# Mutating a minibinder against a (2Fe-2S) ferredoxin domain-containing protein

The target was a (2Fe-2S) ferredoxin domain-containing protein from Marinilabiliaceae.

Target sequence: MQKEIEVKICCGTNCYITGGSGLHLIKNHLPEDIIDSINIKGVLCQDVCTDMCRSQKPPIAWINNEMITQASINKLKSKILEQVNFE

Starting binder: SISEIIKYLEKVLNRIDKEKGIDEEDKEMHMLHLMELILEIKKIKKKGKKLSKEFKKNAKKFFRILKDEMKEIGFDLSEEYIEFKRLVDNAN

This is the structural model for those sequences.
């Protein structure tokens, strides 16, 4: 029984222009047998990257509510596979 | 004007939404990003502010990326990008 993994992608403009525009394609980089357990959704900008004192580095994503900064296909893939392998 | 930019972006959003010949998951994600840009511009207008030079630069970069990404999935926004740049450059 596979656990459902929620991938949230920040849809803020700053995330889009800093490399976030293709993160929703993460399913193309995952093994076919886990794709059905992956739920990808866009979320409104949470303003985590616009605060100069506490700035998180865009693009921003969340995997099961764990924040991923400087999100990339490689980071998302590694984190997802890590969680799928837990039983 | 800011209102003209908002109306134009909403027109682009609607045109993308009506397109049935492209991958729906890609379409939906790019539309969400465009909706977020529209909301940002509406927020600036509501505060009575003008678009900053930095915001104009970022908005044009946004649309260029949108144009390039949508072309990869079969939807041409080249003319819309030219018109968007004109509207942004003339906004004050």
């Amino acid at each position: 029984m596979q656990k459902e993994i929620e991938v949230k992608i920040c849809c803020g403009t700053n995330c889009y222009i800093t490399g976030g525009s293709g993160l929703h394609l993460i399913k193309n980089h995952l093994p076919e047998d886990i794709i059905d357990s992956i739920n990808i959704k866009g979320v409104l900008c949470q303003d985590v990257c616009t605060d100069m004192c506490r700035s998180q580095k865009p693009p921003i994503a969340w995997i099961n509510n764990e924040m991923i900064t400087q999100a990339s296909i490689n980071k998302l893939k590694s984190k997802i596979l890590e969680q799928v392998n837990f039983e | 004007s800011i209102s003209e930019i908002i109306k134009y972006l909403e027109k682009v959003l609607n045109r993308i939404d009506k397109e049935k010949g492209i991958d729906e998951e890609d379409k939906e994600m790019h539309m969400l990003h465009l909706m977020e840009l529209i909301l940002e511009i509406k927020k600036i207008k509501k505060k009575g502010k003008k678009l900053s030079k930095e915001f104009k630069k970022n908005a044009k970069k946004f649309f260029r990326i949108l144009k390039d990404e949508m072309k990869e999935i079969g939807f041409d926004l080249s003319e819309e990008y030219i018109e968007f740049k004109r509207l942004v450059d003339n906004a004050n």

All structures and effects on binding described here were computed, not measured.

## L39→W

What L39→W did, basically, was leave predicted binding about where it was. L39, on the binder's second helix, only grazed L44 in a target loop, and tryptophan found no lasting contact, although binder L32 picked up target G42. The extra bulk apparently had little to rest against. The starting design remained the incumbent, meaning the best so far.

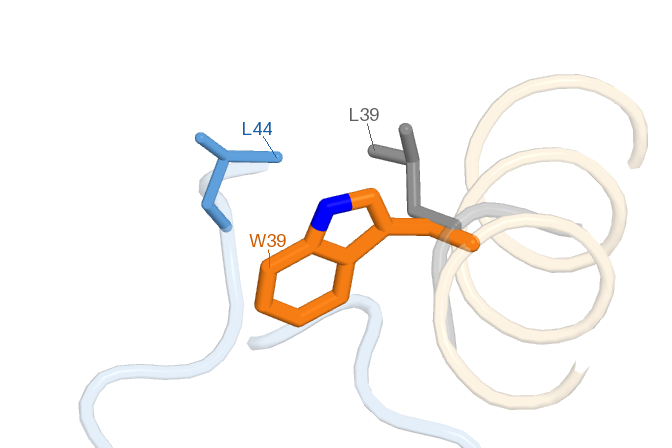
L39→W near target L44, with the old side chain gray, the new one orange and target residues blue. The close-ups each come from a single predicted structure, whose polar contacts are dashed; the text counts only contacts that most of the models share.

## N58→W

In the N58→W variant, predicted recognition of the target was poorer than in the incumbent. N58, on the binder's third helix, had rested against I17 on a target helix. The variant could not be placed reliably on the target, so crowding by the large ring is only a guess. Asparagine stayed.

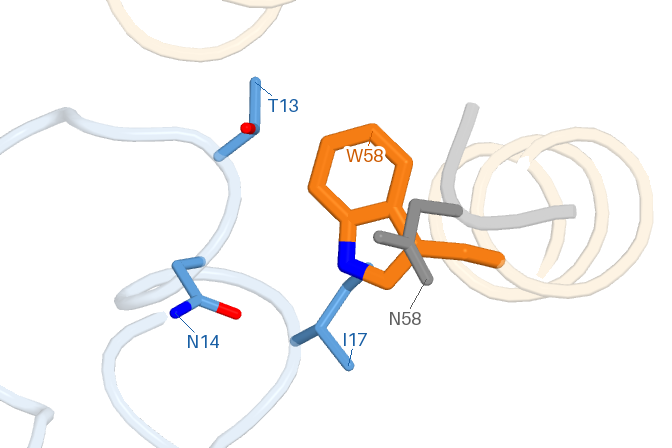
N58→W with target T13, N14 and I17.

## F62→Y and I65→L

The modelled consequence of F62→Y with I65→L was a loss in complex formation. Both sit on the binder's third helix, where F62 had packed against target T13 and Y16, and I65 against target Y16 and I17. Adding a hydroxyl and moving a branch point look like modest changes, but no trustworthy arrangement emerged to show which mattered. Neither was kept.

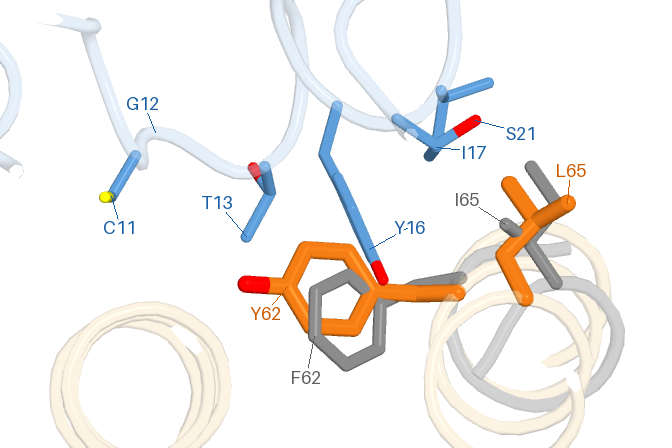
F62→Y and I65→L around target T13, Y16 and I17.

## E36→Y and K61→I

On this prediction, E36→Y with K61→I would make binding little different. On the second helix, E36 had touched target loop residues C11 and G12, while tyrosine touched only C11. On the third, isoleucine preserved K61's packing on target I17 but could not make its hydrogen bond to that residue's backbone. Binder L32 again gained target G42. Either that bond was worth little or other changes offset it, and the incumbent stood.

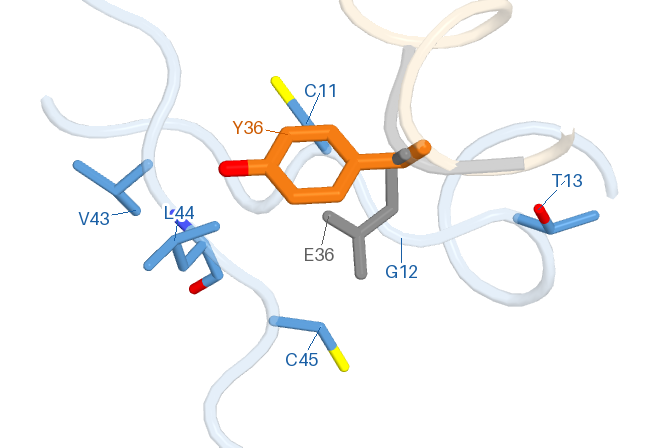
E36→Y by the target's C11, G12, L44 and C45.

## E25→Y and E36→N

What E25→Y and E36→N did together was boost predicted binding. E25, on the second helix, had hardly reached target H24 and K27. Tyrosine packed against H24 and the target's strand residue I40, and hydrogen-bonded to the H24 backbone. N36 kept target C11, traded G12 for L44 and hydrogen-bonded to the backbone of C45. Elsewhere, binder L32 gained target G42, and binder H33 lost its bond to the target's C11 backbone.

A ring offers a broad packing surface, and a short neutral amide suits exposed loop backbone, so either mutation could have helped. The pair became the new incumbent.

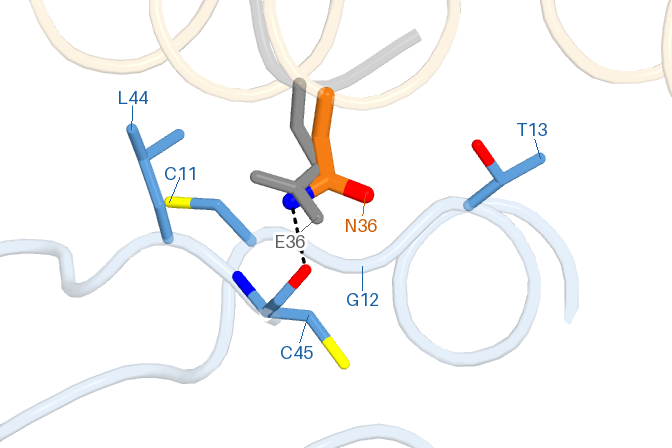
E36→N among target C11, G12, T13, L44 and C45.

## H33→A

In the H33→A variant, predicted recognition improved over the incumbent. H33, in the middle of the second helix, had packed against target C11 and Y16, and alanine kept only Y16. Other binder residues gained contacts, though: Y25 with target K27, L32 with V43, and N36 with G12.

My reading is that removing a bulky polar ring, which had already lost its hydrogen bond, let the helix settle more snugly. Alanine also favors helices. A33 was carried forward.

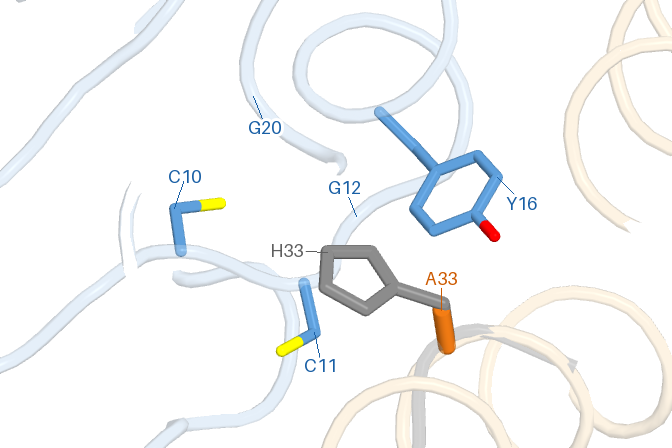
H33→A facing target C11, G12 and Y16.

## D26→I and E40→L

For D26→I with E40→L, the computed consequence was a large loss in binding. These acids, toward opposite ends of the second helix, had hydrogen-bonded to target H24 and T13 respectively. I26 merely packed against H24, L40 scarcely reached T13, and binder E69 also lost its bond to target S21. Hydrocarbon side chains cannot satisfy those polar partners, which plausibly explains the drop, though the blame cannot be divided. Both were discarded.

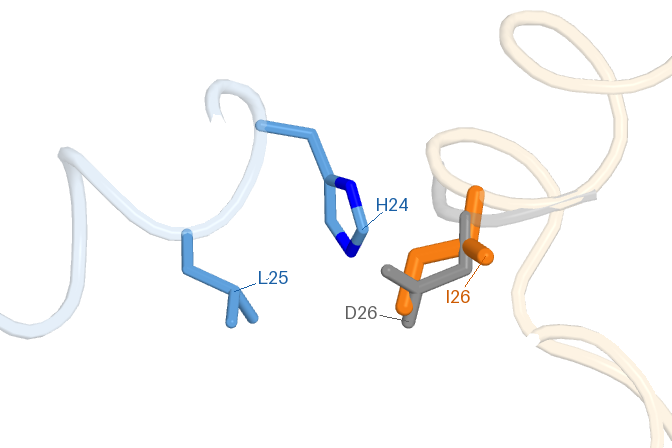
D26→I beside target H24 and L25.

## L32→R, A33→V and F62→H

On this prediction, L32→R, A33→V and F62→H would together make binding much weaker. L32, on the second helix, had covered target C11, G42, V43 and L44, and arginine held only C11 and G42. V33 added target C11 to its Y16 contact. H62 kept target T13 and Y16 and formed a hydrogen bond to T13.

Other bonds appeared, from binder E40 to the target's T13 backbone and from binder E69 and the L66 backbone to target Y16. However, binder D26 and H30 lost their bonds to target H24 and Y16, and binder M29 left target I9. The new polar contacts apparently could not make up for the disturbed fit, and the incumbent stayed.

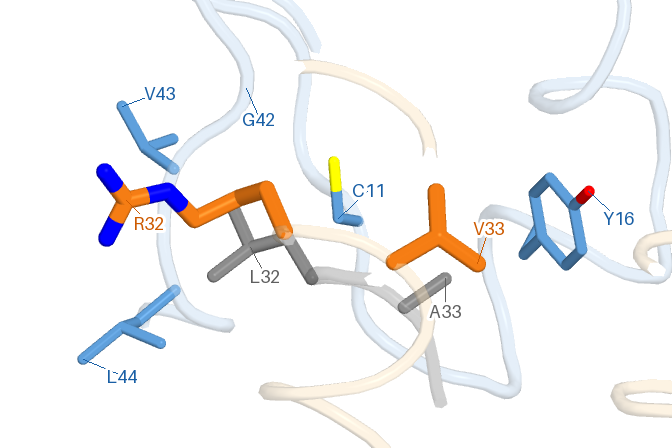
L32→R and A33→V with target C11, Y16, G42, V43 and L44.

## D26→S and L39→R

What D26→S with L39→R did was leave predicted binding roughly unchanged. Serine kept the hydrogen bond to target H24, suggesting that this spot did not need a negative charge. Arginine preserved leucine's packing on target L44, presumably through its long stem, and added a bond to the target's C45 backbone. That brought no clear net benefit, so the pair was not adopted here.

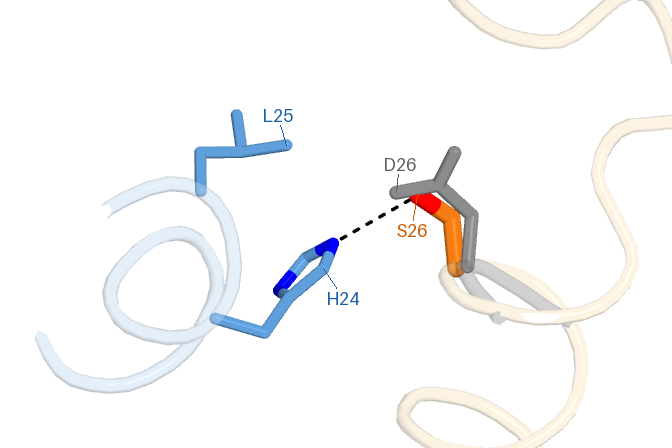
D26→S next to target H24 and L25.

## F62→Y

With F62→Y alone, predicted recognition was far poorer than in the incumbent. Tyrosine still packed against target T13 and Y16. Binder M29 and A33 gained target C11, while M29 lost target G42 and binder E69 stopped packing on target S21.

Those shifts hardly explain so large a drop. One inference is that the site had neither room nor a partner for the added hydroxyl, which would also fit the earlier variant containing Y62. Phenylalanine stayed.

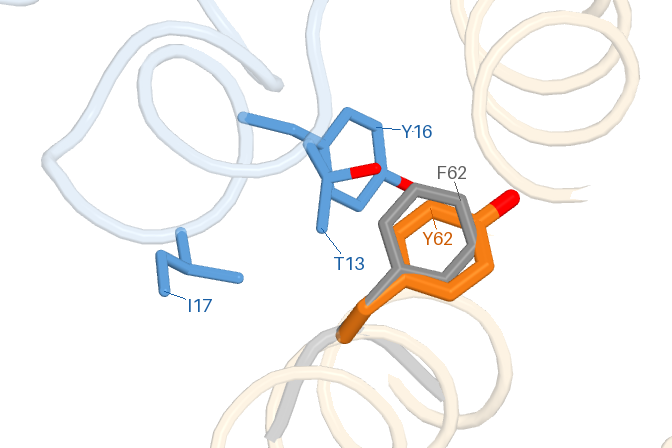
F62→Y against target T13, Y16 and I17.

## F62→R and L66→V

The predicted effect of F62→R with L66→V on complex formation was a large loss. On the third helix, F62 had lain against target T13 and Y16, while L66 only brushed Y16. The variant had no dependable docked structure to inspect. Putting a charge in place of the nonpolar ring is the likelier culprit, but valine's poorer helix propensity could have contributed. Both were dropped.

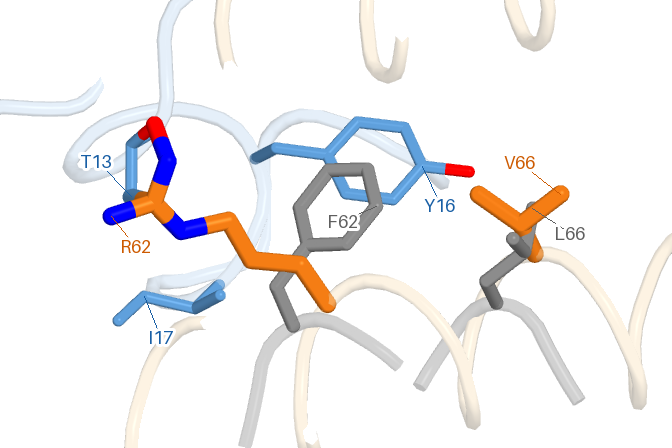
F62→R and L66→V near target T13, Y16 and I17.

## I65→V

On this prediction, I65→V would make binding about the same. The shorter side chain kept target Y16 but lost I17. Binder L66 now packed on that same Y16, perhaps compensating, while binder N36 lost its bond to the target's C45 backbone. A small trim seemed tolerable but offered no advantage, so I65 remained.

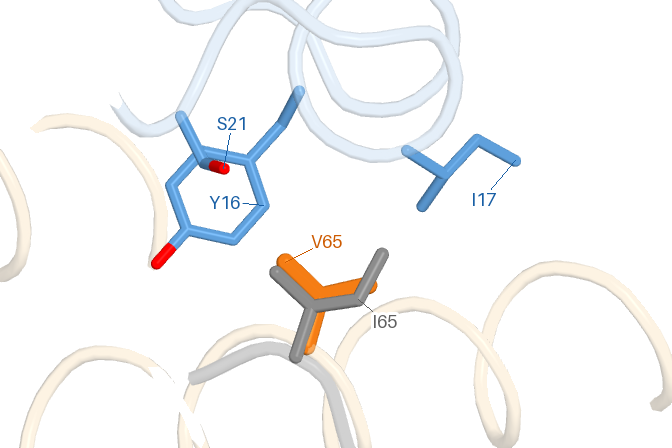
I65→V with target Y16, I17 and S21.

## I65→Y, L66→F and E69→K

What I65→Y, L66→F and E69→K did, as a set, was reduce predicted binding. All lie on the third helix. Y65 retained the packing on target Y16 and I17, and F66 made firmer contact with Y16 than leucine had. K69 still touched target S21 but lacked glutamate's hydrogen bond to it. The missing bond, the reversed charge or crowding by the rings could each have been responsible. None was retained.

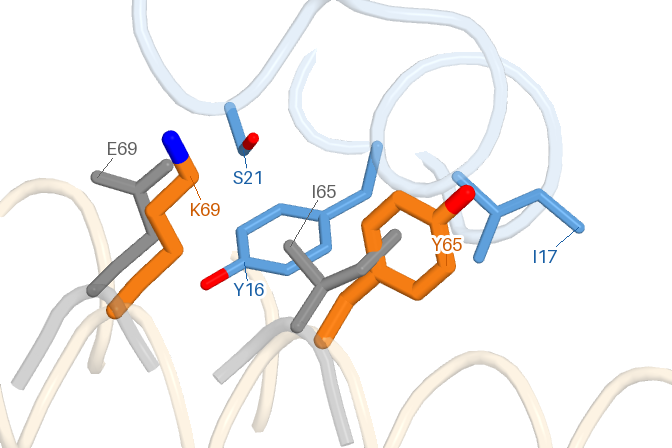
I65→Y and E69→K alongside target Y16, I17 and S21.

## L32→V, L39→R and L66→F

In the variant with L32→V, L39→R and L66→F, predicted recognition was about equal to the incumbent's. V32 held target C11 and V43 but no longer reached G42 or L44. R39 again packed on target L44 and bonded to the C45 backbone, and F66 leaned on target Y16. Small gains and losses may have cancelled. The incumbent stood, and the result suggested that F66 alone did not account for the preceding loss.

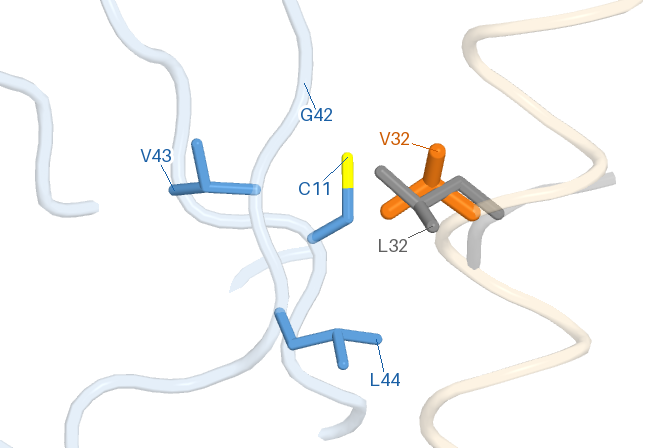
L32→V facing target C11, G42, V43 and L44.

## L32→M

For L32→M, the modelled consequence was little difference in complex formation. Methionine covered the same target residues as leucine: C11, G42, V43 and L44. This patch, where a strand meets the loops, appeared to care more about nonpolar character than exact shape. Leucine was kept.

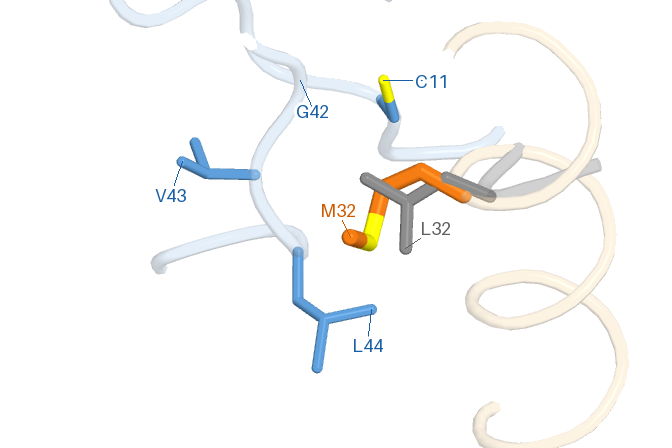
L32→M over target C11, G42, V43 and L44.

## Y25→I, D26→Q and I65→W

On this prediction, Y25→I, D26→Q and I65→W would together make binding far weaker. I25 made no stable contact, giving up tyrosine's packing on target H24, K27 and I40 and its bond to the H24 backbone. Q26 both bonded to and packed against target H24. W65 added target G19 to Y16 and I17, while binder N36 lost target C11.

Losing Y25 is the most visible damage, but bulk at position 65 may also have hurt. The incumbent was unchanged.

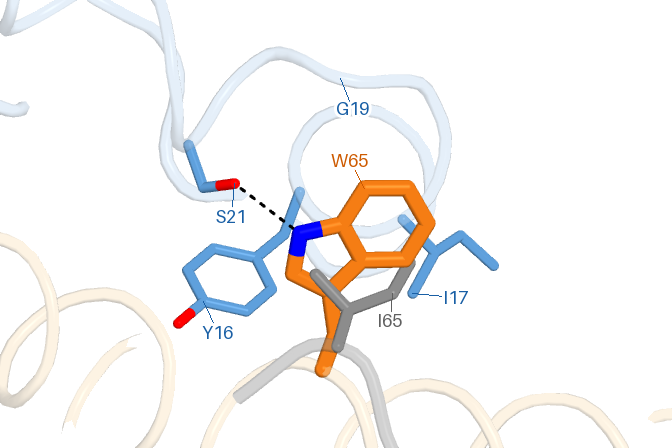
I65→W with target Y16, I17, G19 and S21.

## D26→S, M29→F and L39→R

What D26→S, M29→F and L39→R did, basically, was strengthen predicted binding. M29, on the second helix, had touched target I9, H24, K41 and G42. Phenylalanine gave up K41, kept the rest and added C11 and S21. S26 maintained the bond to target H24, while R39 packed on target L44 and bonded to the C45 backbone.

S26 and R39 had made little difference on the same incumbent, so the gain points to F29, at least in their company. Its flat ring probably filled the space between the target's helix and strands better than flexible methionine. All three mutations were carried forward.

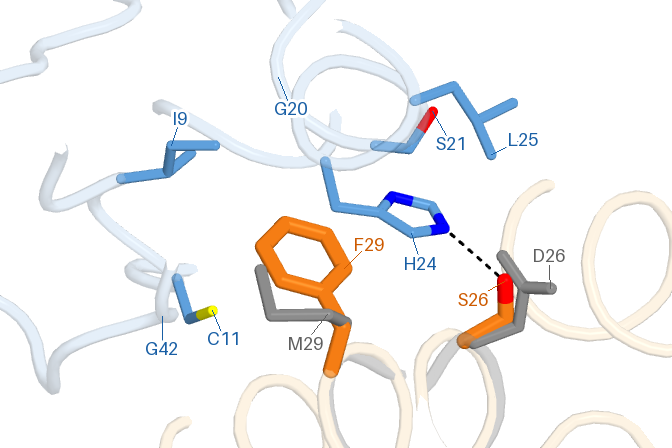
M29→F and D26→S among target I9, C11, S21, H24 and G42.

## F29→I and N36→D

With F29→I and N36→D, predicted recognition was much poorer than in the incumbent. Isoleucine touched only target H24, abandoning I9, C11, S21 and G42. D36 kept target L44 and the bond to the C45 backbone but swapped C11 for G12, and binder R39 lost its packing on target L44. Emptying the ring's space probably hurt, though a negative charge beside the cysteine-bearing loops may have too. Neither mutation was kept.

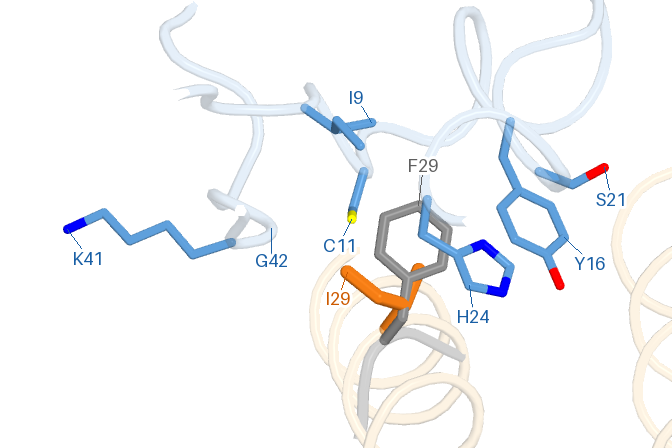
F29→I with target I9, C11, S21, H24 and G42.

## What this target wants from a binder

The best design carried E25→Y, D26→S, M29→F, H33→A, E36→N and L39→R, all on the second helix. Its predicted binding was far better than the starting design's, and its interface was modelled with confidence.

Final binder: SISEIIKYLEKVLNRIDKEKGIDEYSKEFHMLALMNLIREIKKIKKKGKKLSKEFKKNAKKFFRILKDEMKEIGFDLSEEYIEFKRLVDNAN

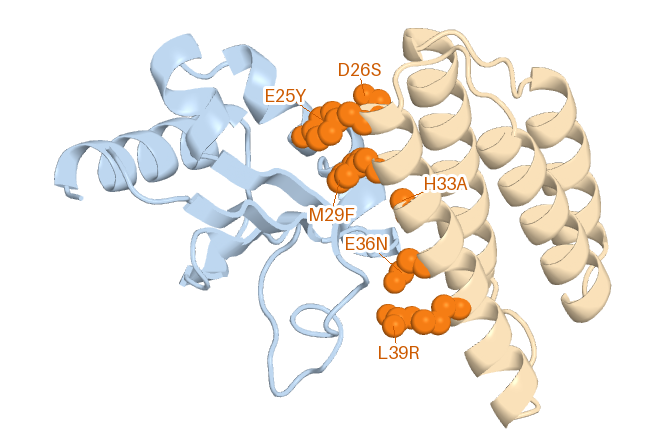
The final complex, with the target pale blue, the binder pale orange and the mutated side chains as orange spheres.

On the binder's second helix, the predictions favored phenylalanine at 29, between target I9, C11, S21, H24 and G42, with leucine or methionine at 32 and a small alanine at 33. Y25, reaching target H24 and I40, and N36, reaching the C45 backbone, were favored as a pair. Polar side chains surrounded this core: serine or aspartate at 26 for target H24, H30 for Y16, and E40 for T13. Arginine at 39 was tolerated without a demonstrated benefit of its own.

On the third helix, the predictions favored leaving F62 against target T13, Y16 and I17, since every variant that replaced it fared worse. Isoleucine or valine suited position 65, while N58 and K61 flanked target I17 and E69 bonded to target S21.

The clearest changes to avoid were tyrosine at 62 and tryptophan at 58, each unfavorable alone. With less certainty, because they came in combinations, the predictions also disfavored isoleucine at 25 or 29, charge at 32, 36 or 62, large rings at 65, lysine at 69, and nonpolar replacements at 26 and 40.